Tuning a helical minibinder against VirS

VirS is a helix-turn-helix transcriptional regulator from Microbulbifer. The site considered here is mostly helical, with aromatic and aliphatic side chains interspersed with charged ones.

Target sequence: MNQIQPDQDSLSEDKPLQQARLSGDPNILDQLLAPPEATSFGIAARVIDVLEQRIGKASLAIRPVASDLSMSTRTLQRRLQEHNLSFAALRDHVRFRHAVHFLKDTALSVDGISRILDFSDRTSFTSAFKRWTGMSPTGYRRQVRQRF

Starting binder, 63 residues: SAREGAYFQLTYLSEILEVRLEIIRDQAARSGDLEKARREIERQYREFPEEARRIIEAAIAAE

A model of the two together, with the target as the first chain:
Amino acid sequence: MNQIQPDQDSLSEDKPLQQARLSGDPNILDQLLAPPEATSFGIAARVIDVLEQRIGKASLAIRPVASDLSMSTRTLQRRLQEHNLSFAALRDHVRFRHAVHFLKDTALSVDGISRILDFSDRTSFTSAFKRWTGMSPTGYRRQVRQRF
Amino acid sequence: SAREGAYFQLTYLSEILEVRLEIIRDQAARSGDLEKARREIERQYREFPEEARRIIEAAIAAE
Repeated sequence: MNQIQPDQDSLSEDKPLQQARLSGDPNILDQLLAPPEATSFGIAARVIDVLEQRIGKASLAIRPVASDLSMSTRTLQRRLQEHNLSFAALRDHVRFRHAVHFLKDTALSVDGISRILDFSDRTSFTSAFKRWTGMSPTGYRRQVRQRF
Repeated sequence: SAREGAYFQLTYLSEILEVRLEIIRDQAARSGDLEKARREIERQYREFPEEARRIIEAAIAAE
């Protein structure tokens, strides 16, 4: 059988349920995949917004981000832990989204992307991207740009 | 709540899976090696539910 998968360009960004429907437990997944109430992710959404504003402009370290939110690092970590989240996971999510965008849609070098996303060096970025996708940043860029 | 945290984590995991499947699809189209694509897809279907279960179990335990 053809293993044709949905074209990513045709998928809605507002429908994560399609992406997780392979997980198996429908009742819990339906509850967890329902969009939260407006502002219900207040602290997580605020952290993500600060990270988005800082990309390419300033450090993504927890201390400056906590300072932008008028919190100590301990307070920020505690608030995130109340939601079973960590700062590192939120930052890596934002980094991942932007890494994919920069590799597909811009001429930024891999070194440049690493700096924009505030990795300590190119090797750290390359390792993270391989861990996420199984492919190096350079390999991924080559593949997506030679498509069709 | 732990539920809200799990929603974010599952969304992140799903976004990663989409890129991995994109890579597999593109490689299969280029190479024609459908057996390699089948093995790689089977690995994703094994790994994704295991990680998703871990996220969900952590949220249940935190309630």

The binder has two helices, and the first makes most of the starting contacts. Each trial alters the current lead, meaning the best binder so far. All structures and outcomes are computed predictions, and none has been measured.

Problem: What does Gln9→Met do in the binder's first helix?

Solution: It is predicted to be harmless, and the starting design remains the current lead. A hydrogen bond to the target's Asn84 backbone gives way to packing against neighbouring Leu85 as the binder shifts, apparently an even trade.

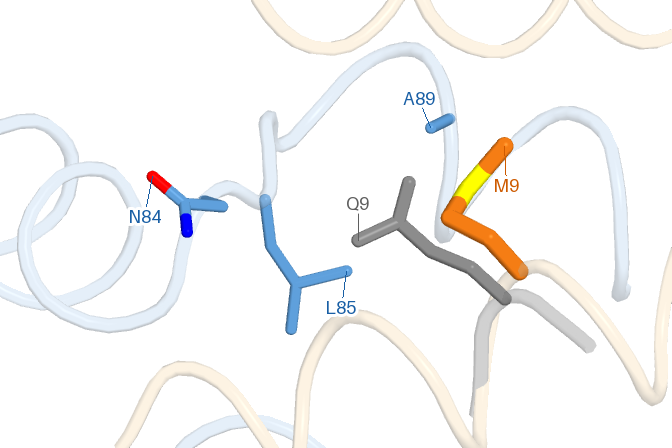
Gln9→Met, with the old side chain gray, the new one orange, and target Asn84, Leu85 and Ala89 blue. In every panel, a dashed line is a polar contact in that particular model; the text counts only contacts that most of the models share.

Problem: How do Leu10→Glu, Arg25→Ala and Arg30→Val fare together on that helix?

Solution: Predicted affinity falls sharply. Removing Arg25 relieves a like-charge pairing with target Arg147, but the binder shifts and loses Leu10's packing against target Leu32 and Arg30's hydrogen bond to target Gln146. Those losses may outweigh the relief.

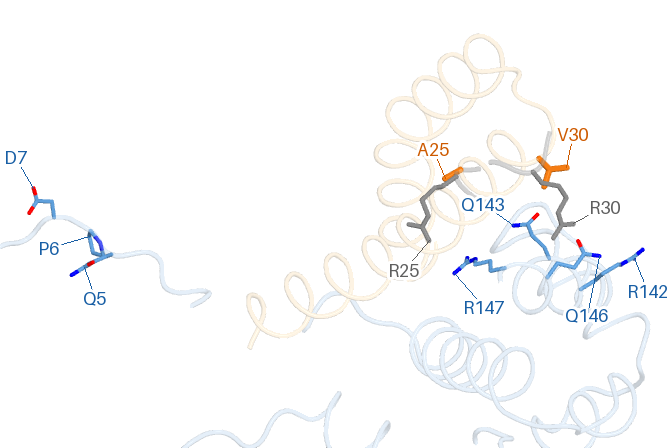
Arg30→Val and Arg25→Ala near target Gln143, Gln146 and Arg147.

Problem: What about Phe8→Asn, Asp26→Tyr and Gln27→Tyr, also in the first helix?

Solution: The variant ranks far lower and cannot be placed reliably on VirS. Binder Phe8 nestles among target Ile48, Leu85, Leu90 and His93. Small, polar asparagine probably suits that greasy pocket poorly, though the tyrosines may share the blame.

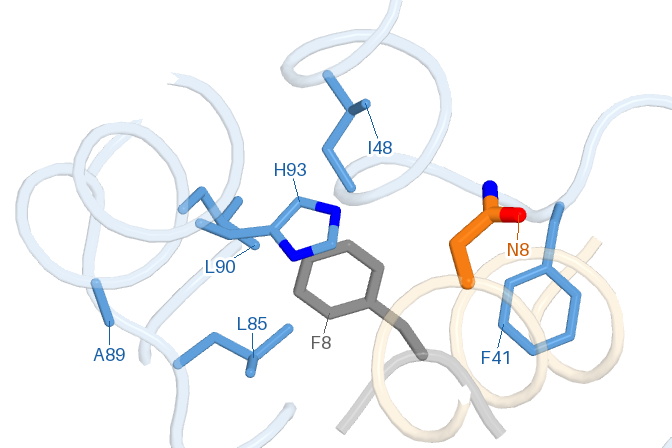
Phe8→Asn with target Ile48, Leu85, Leu90 and His93.

Problem: Does Ala52→Thr, in the second helix, matter?

Solution: It is predicted to weaken binding. Neither side chain keeps contact with VirS, yet the binder moves, and its Arg3 and Glu4 lose packing against target Leu32 and Phe41. Local contacts do not explain why.

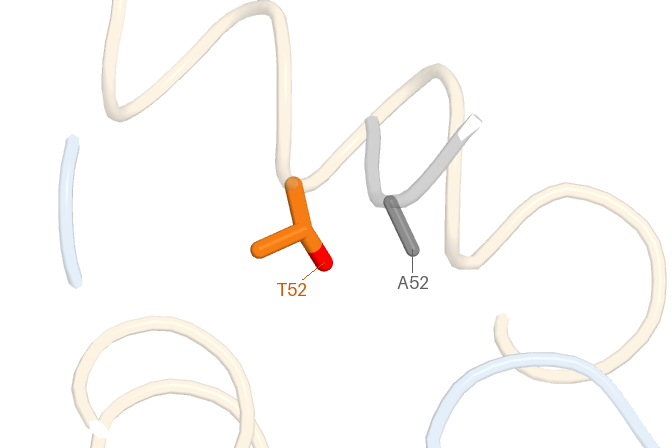
Ala52→Thr, with the old binder overlaid on the new pose and no target residue close enough to draw.

Problem: What happens with Tyr12→Phe, in the first helix?

Solution: Predicted affinity rises, making this the current lead. Dropping the hydroxyl sacrifices a hydrogen bond to target Trp132, but the ring now packs against target Phe96 and Trp132 as well as Asp92 and His93. This aromatic patch seems to prefer a nonpolar ring.

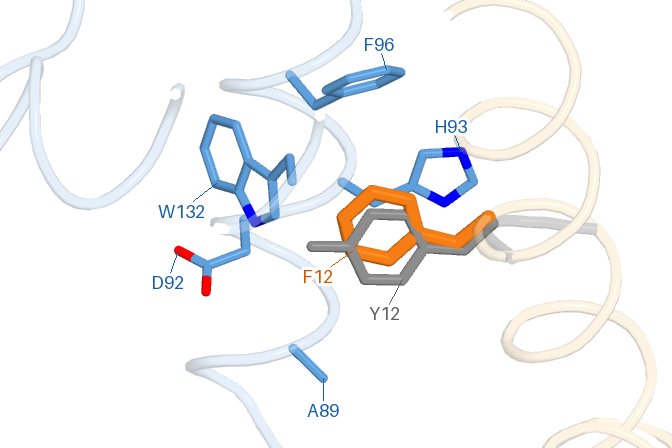
Tyr12→Phe among target Asp92, His93, Phe96 and Trp132.

Problem: How does the first helix respond to Gly5→Gln, Arg20→Met and Gln27→Leu?

Solution: The set is predicted to be very harmful, leaving no dependable binding arrangement. In the current lead, Gly5 bonds backbone to backbone with target His83, while Arg20 bonds to the backbone of target Arg131 and Trp132. Glutamine may crowd the former spot, and methionine lacks arginine's donors, but neither effect is isolated.

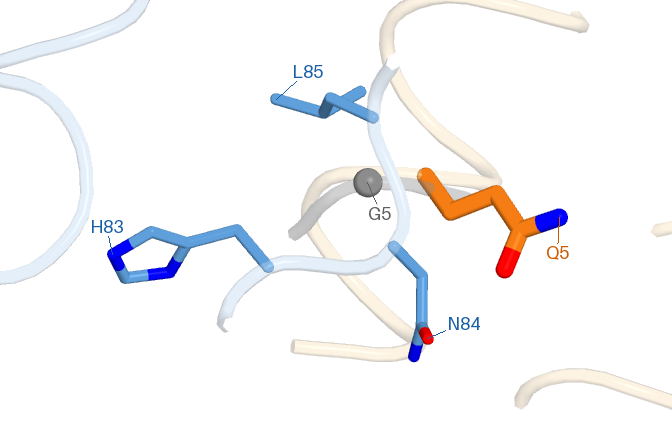
Gly5→Gln beside target His83, Asn84 and Leu85.

Problem: What is the effect of Tyr45→Leu in the second helix?

Solution: The ranking hardly moves, so Tyr45 stays. Neither side chain has a lasting contact with VirS, which fits the result.

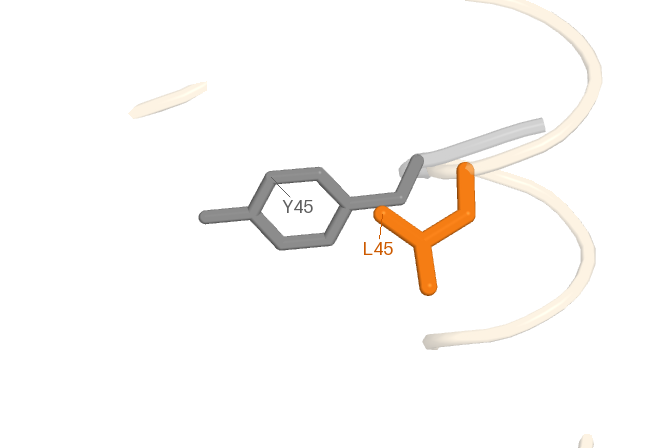
Tyr45→Leu, with no target residue near enough to show.

Problem: Where do Gln9→His, Ile23→Leu and Gln27→Met leave the design?

Solution: It underperforms in silico. Histidine preserves position 9's contacts, and position 27 stays peripheral. Leu23 exchanges packing against target Thr133 for Gln143, while the binder shifts and its Glu22 loses bonds to target Tyr140 and Arg147. The altered branching at 23 may unsettle this stretch of the first helix.

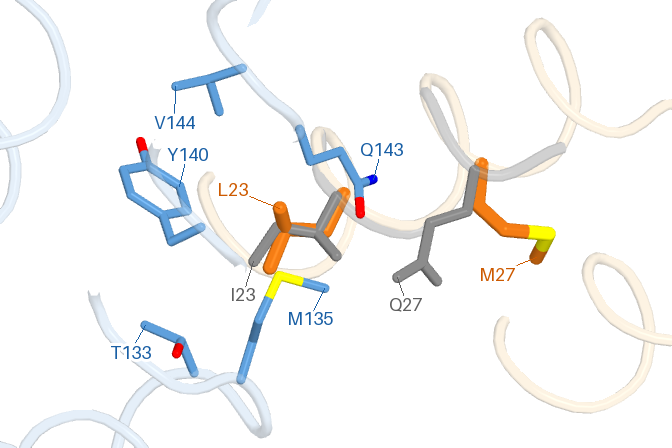
Ile23→Leu and Gln27→Met near target Thr133, Met135, Tyr140 and Gln143, with the old binder overlaid on the new pose.

Problem: What comes of Glu4→Leu and Asp26→Asn in the first helix, plus Ala58→Glu in the second?

Solution: Predicted affinity holds steady, and the current lead stands. Leu4 gains packing against target Phe41, His83 and Leu85. Possibly offsetting this, position 26 loses its hydrogen bond to target Gln143, and binder Glu22 its salt bridge to target Arg147.

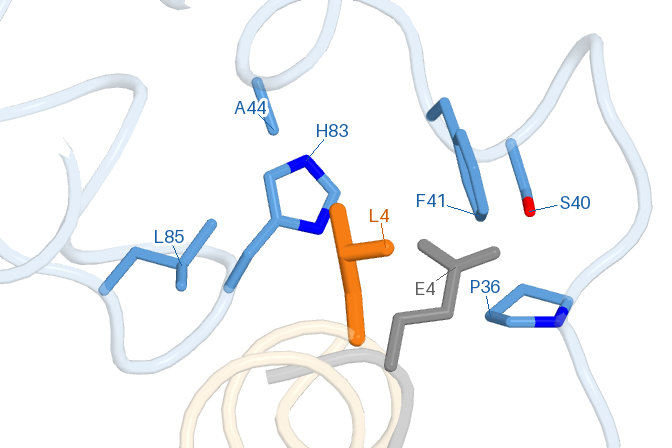
Glu4→Leu near target Phe41, His83 and Leu85, with the old binder overlaid on the new pose.

Problem: How do Phe12→His, Val19→Phe and Asp26→Thr perform?

Solution: They rank far lower, with no trustworthy model of the complex. Binder Val19 sits against target Phe96, Thr133 and Tyr140, where phenylalanine may be too bulky. Histidine also brings polarity to the aromatic patch, so the cause is uncertain.

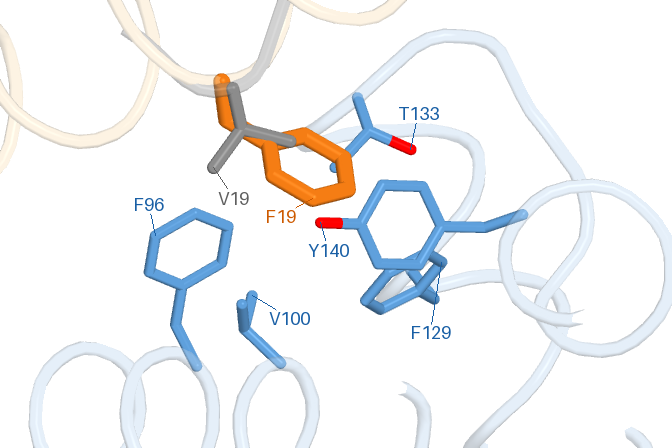
Val19→Phe near target Phe96, Thr133 and Tyr140, with the variant overlaid on the earlier pose.

Problem: What follows from Glu4→Ile, Phe8→Tyr and Asp26→Leu?

Solution: They are predicted to be harmless but are not kept. Ile4 rests against target His83, Tyr8 adds target Leu90, and Leu26 reaches target Val144. Hydrogen bonds to target Gln143 and the salt bridge to Arg147 disappear, perhaps cancelling the extra packing.

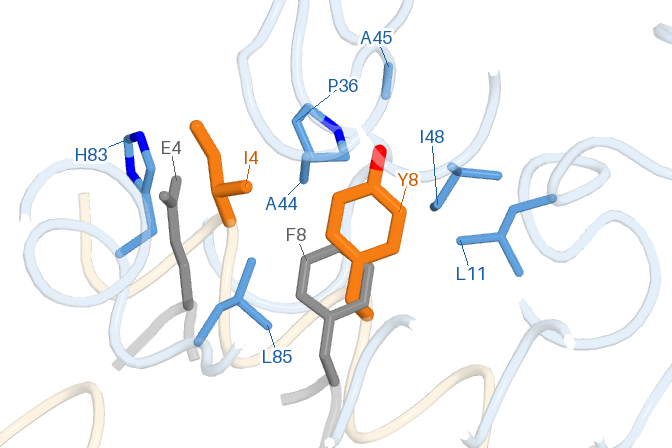
Phe8→Tyr and Glu4→Ile with target Ala44, Ile48, His83 and Leu85.

Problem: What if the first helix takes Tyr7→Trp, Gln9→Met and Phe12→Lys?

Solution: The combination is predicted to weaken binding greatly. Trp7 gains a hydrogen bond to the target's Leu33 backbone, and Lys12 forms a salt bridge with target Asp92. However, position 12 lets go of target Phe96 and Trp132, suggesting that a charge pair cannot replace that aromatic packing.

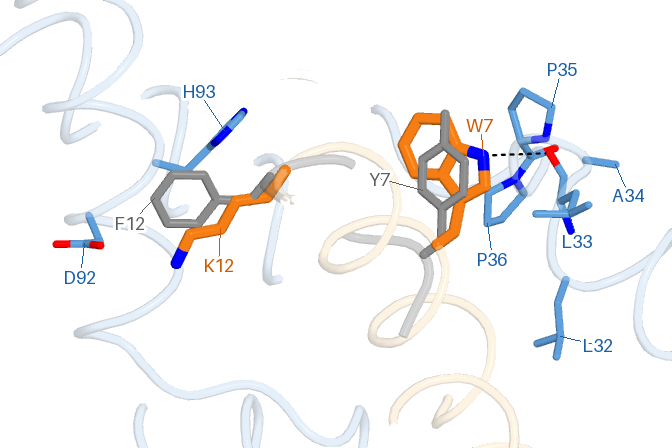
Tyr7→Trp and Phe12→Lys with target Leu33, Pro36, Asp92 and His93.

Problem: How does Glu15→Tyr, midway along the first helix, compare?

Solution: It ranks lower. Glutamate hydrogen-bonds to target His93 and pairs with positively charged Arg97. Tyrosine offers only packing, against target Phe96, Arg97 and Val100, so the acid's polar bonds appear more valuable here.

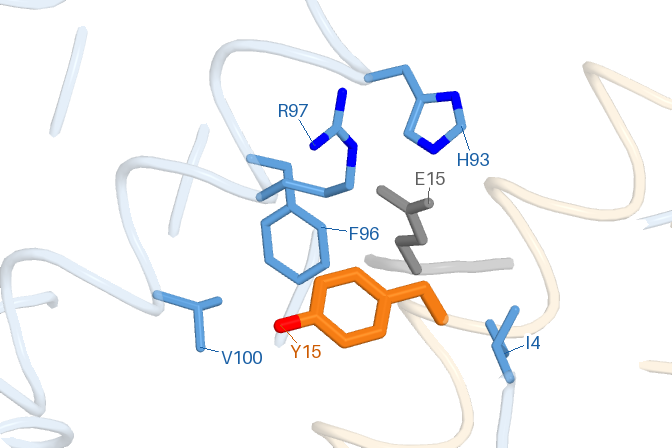
Glu15→Tyr beside target His93, Phe96, Arg97 and Val100.

Problem: What do Glu4→Val, Phe8→Tyr and Arg30→Glu do together?

Solution: This variant outperforms in silico and becomes the current lead. Val4 packs against target Thr39 and His83. Tyr8 fills the hydrophobic pocket and hydrogen-bonds to the target's Thr39 backbone, while Glu30 merely grazes target Gln146, arginine's former bonding partner. A snugger fit near the helix's start may help, but no single substitution can claim the gain.

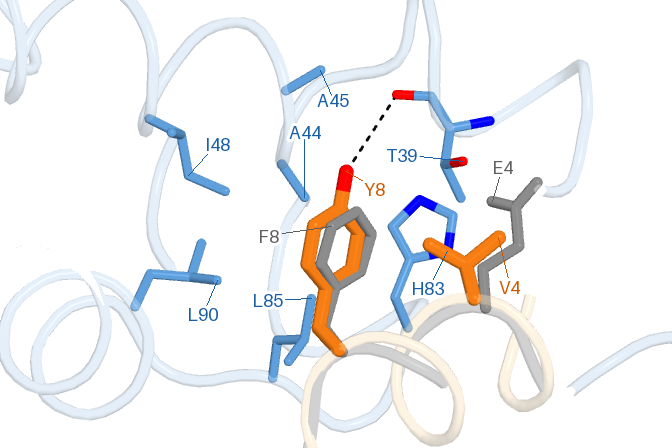
Phe8→Tyr and Glu4→Val with target Thr39, Ile48, His83 and Leu90.

Problem: How about Tyr7→His, with Pro49→Arg and Ala58→Glu in the second helix?

Solution: The trio is predicted to be helpful and joins the current lead. His7 gives up packing against target Pro35 and Pro36, Arg49 has no stable partner on VirS, and Glu58 only brushes target Asn84. The binder shifts, bringing its Phe48 against target Leu17. Replacing proline may steady the helix, though the contacts leave the cause open.

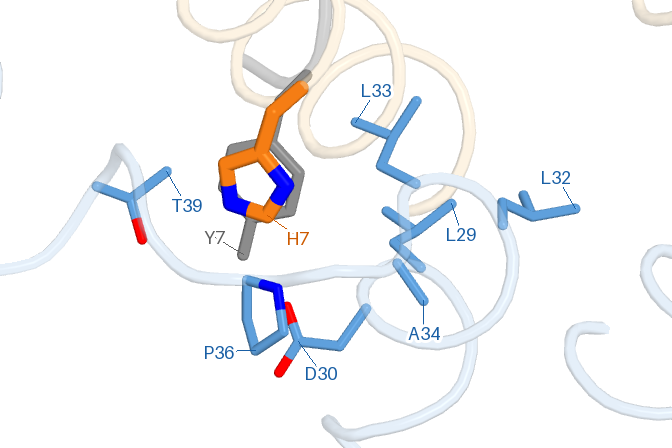
Tyr7→His near target Leu32, Leu33 and Pro36.

Problem: What results from Gly5→Ile, Ile23→Phe and Tyr45→Trp?

Solution: Predicted affinity falls steeply, and none is kept. Trp45 reaches target Pro16 and Gln19, but binder positions 1 and 5 lose their hydrogen bonds to target His83, and Phe23 loses target Thr133 and Tyr140. Extra bulk at 5 and 23 may keep the first helix from seating closely.

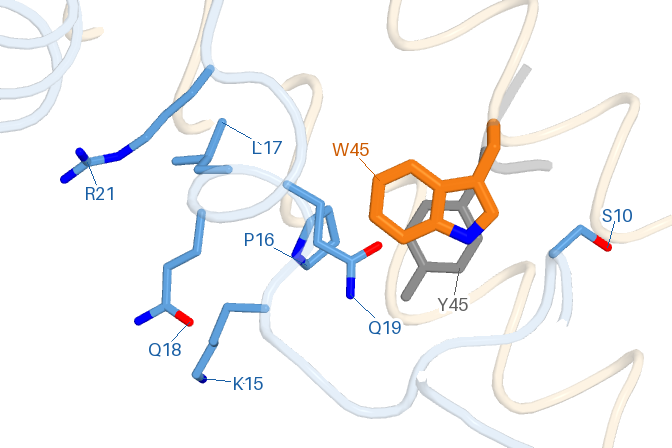
Tyr45→Trp near target Pro16, Leu17 and Gln19.

The best design overall carries Glu4→Val, Tyr7→His, Phe8→Tyr, Tyr12→Phe, Arg30→Glu, Pro49→Arg and Ala58→Glu. It ranks far higher than the start, and its interface is modelled with confidence.

Final sequence: SARVGAHYQLTFLSEILEVRLEIIRDQAAESGDLEKARREIERQYREFREEARRIIEEAIAAE

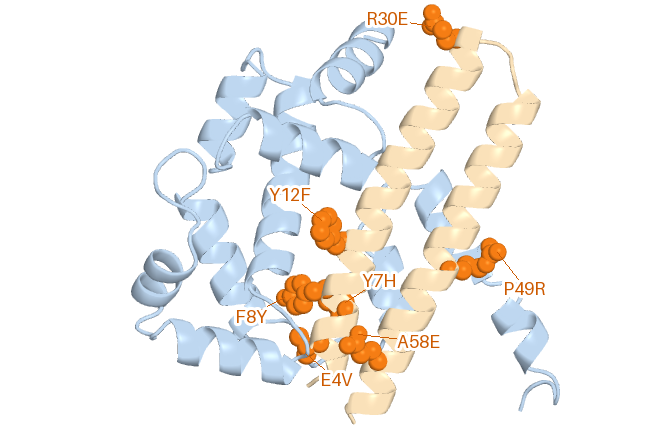
The final complex, with VirS pale blue, the binder pale orange and substituted side chains as orange spheres.

The predictions favor a binder whose first helix carries the interface. They point to an aromatic ring at position 8 for the target's Ala44, Ile48, Leu85 and Leu90, and phenylalanine at 12 for target Phe96 and Trp132. Moderately sized aliphatic residues at 16, 19 and 23 extend this stripe toward target Tyr140.

Around it, the favored design keeps its polar anchors: Gly5 close to target His83, Glu15 paired with target Arg97, Arg20 bonded to the target backbone, and Glu22 paired with target Lys104 and Arg147. In the final model, binder Asp26 and Glu30 also hydrogen-bond to target Gln143 and Gln146.

The predictions argue against trading Glu15's charge for a ring. More tentatively, since these substitutions come in groups, they disfavor a small polar residue at 8, a polar or charged one at 12, and added bulk at 5, 19 or 23.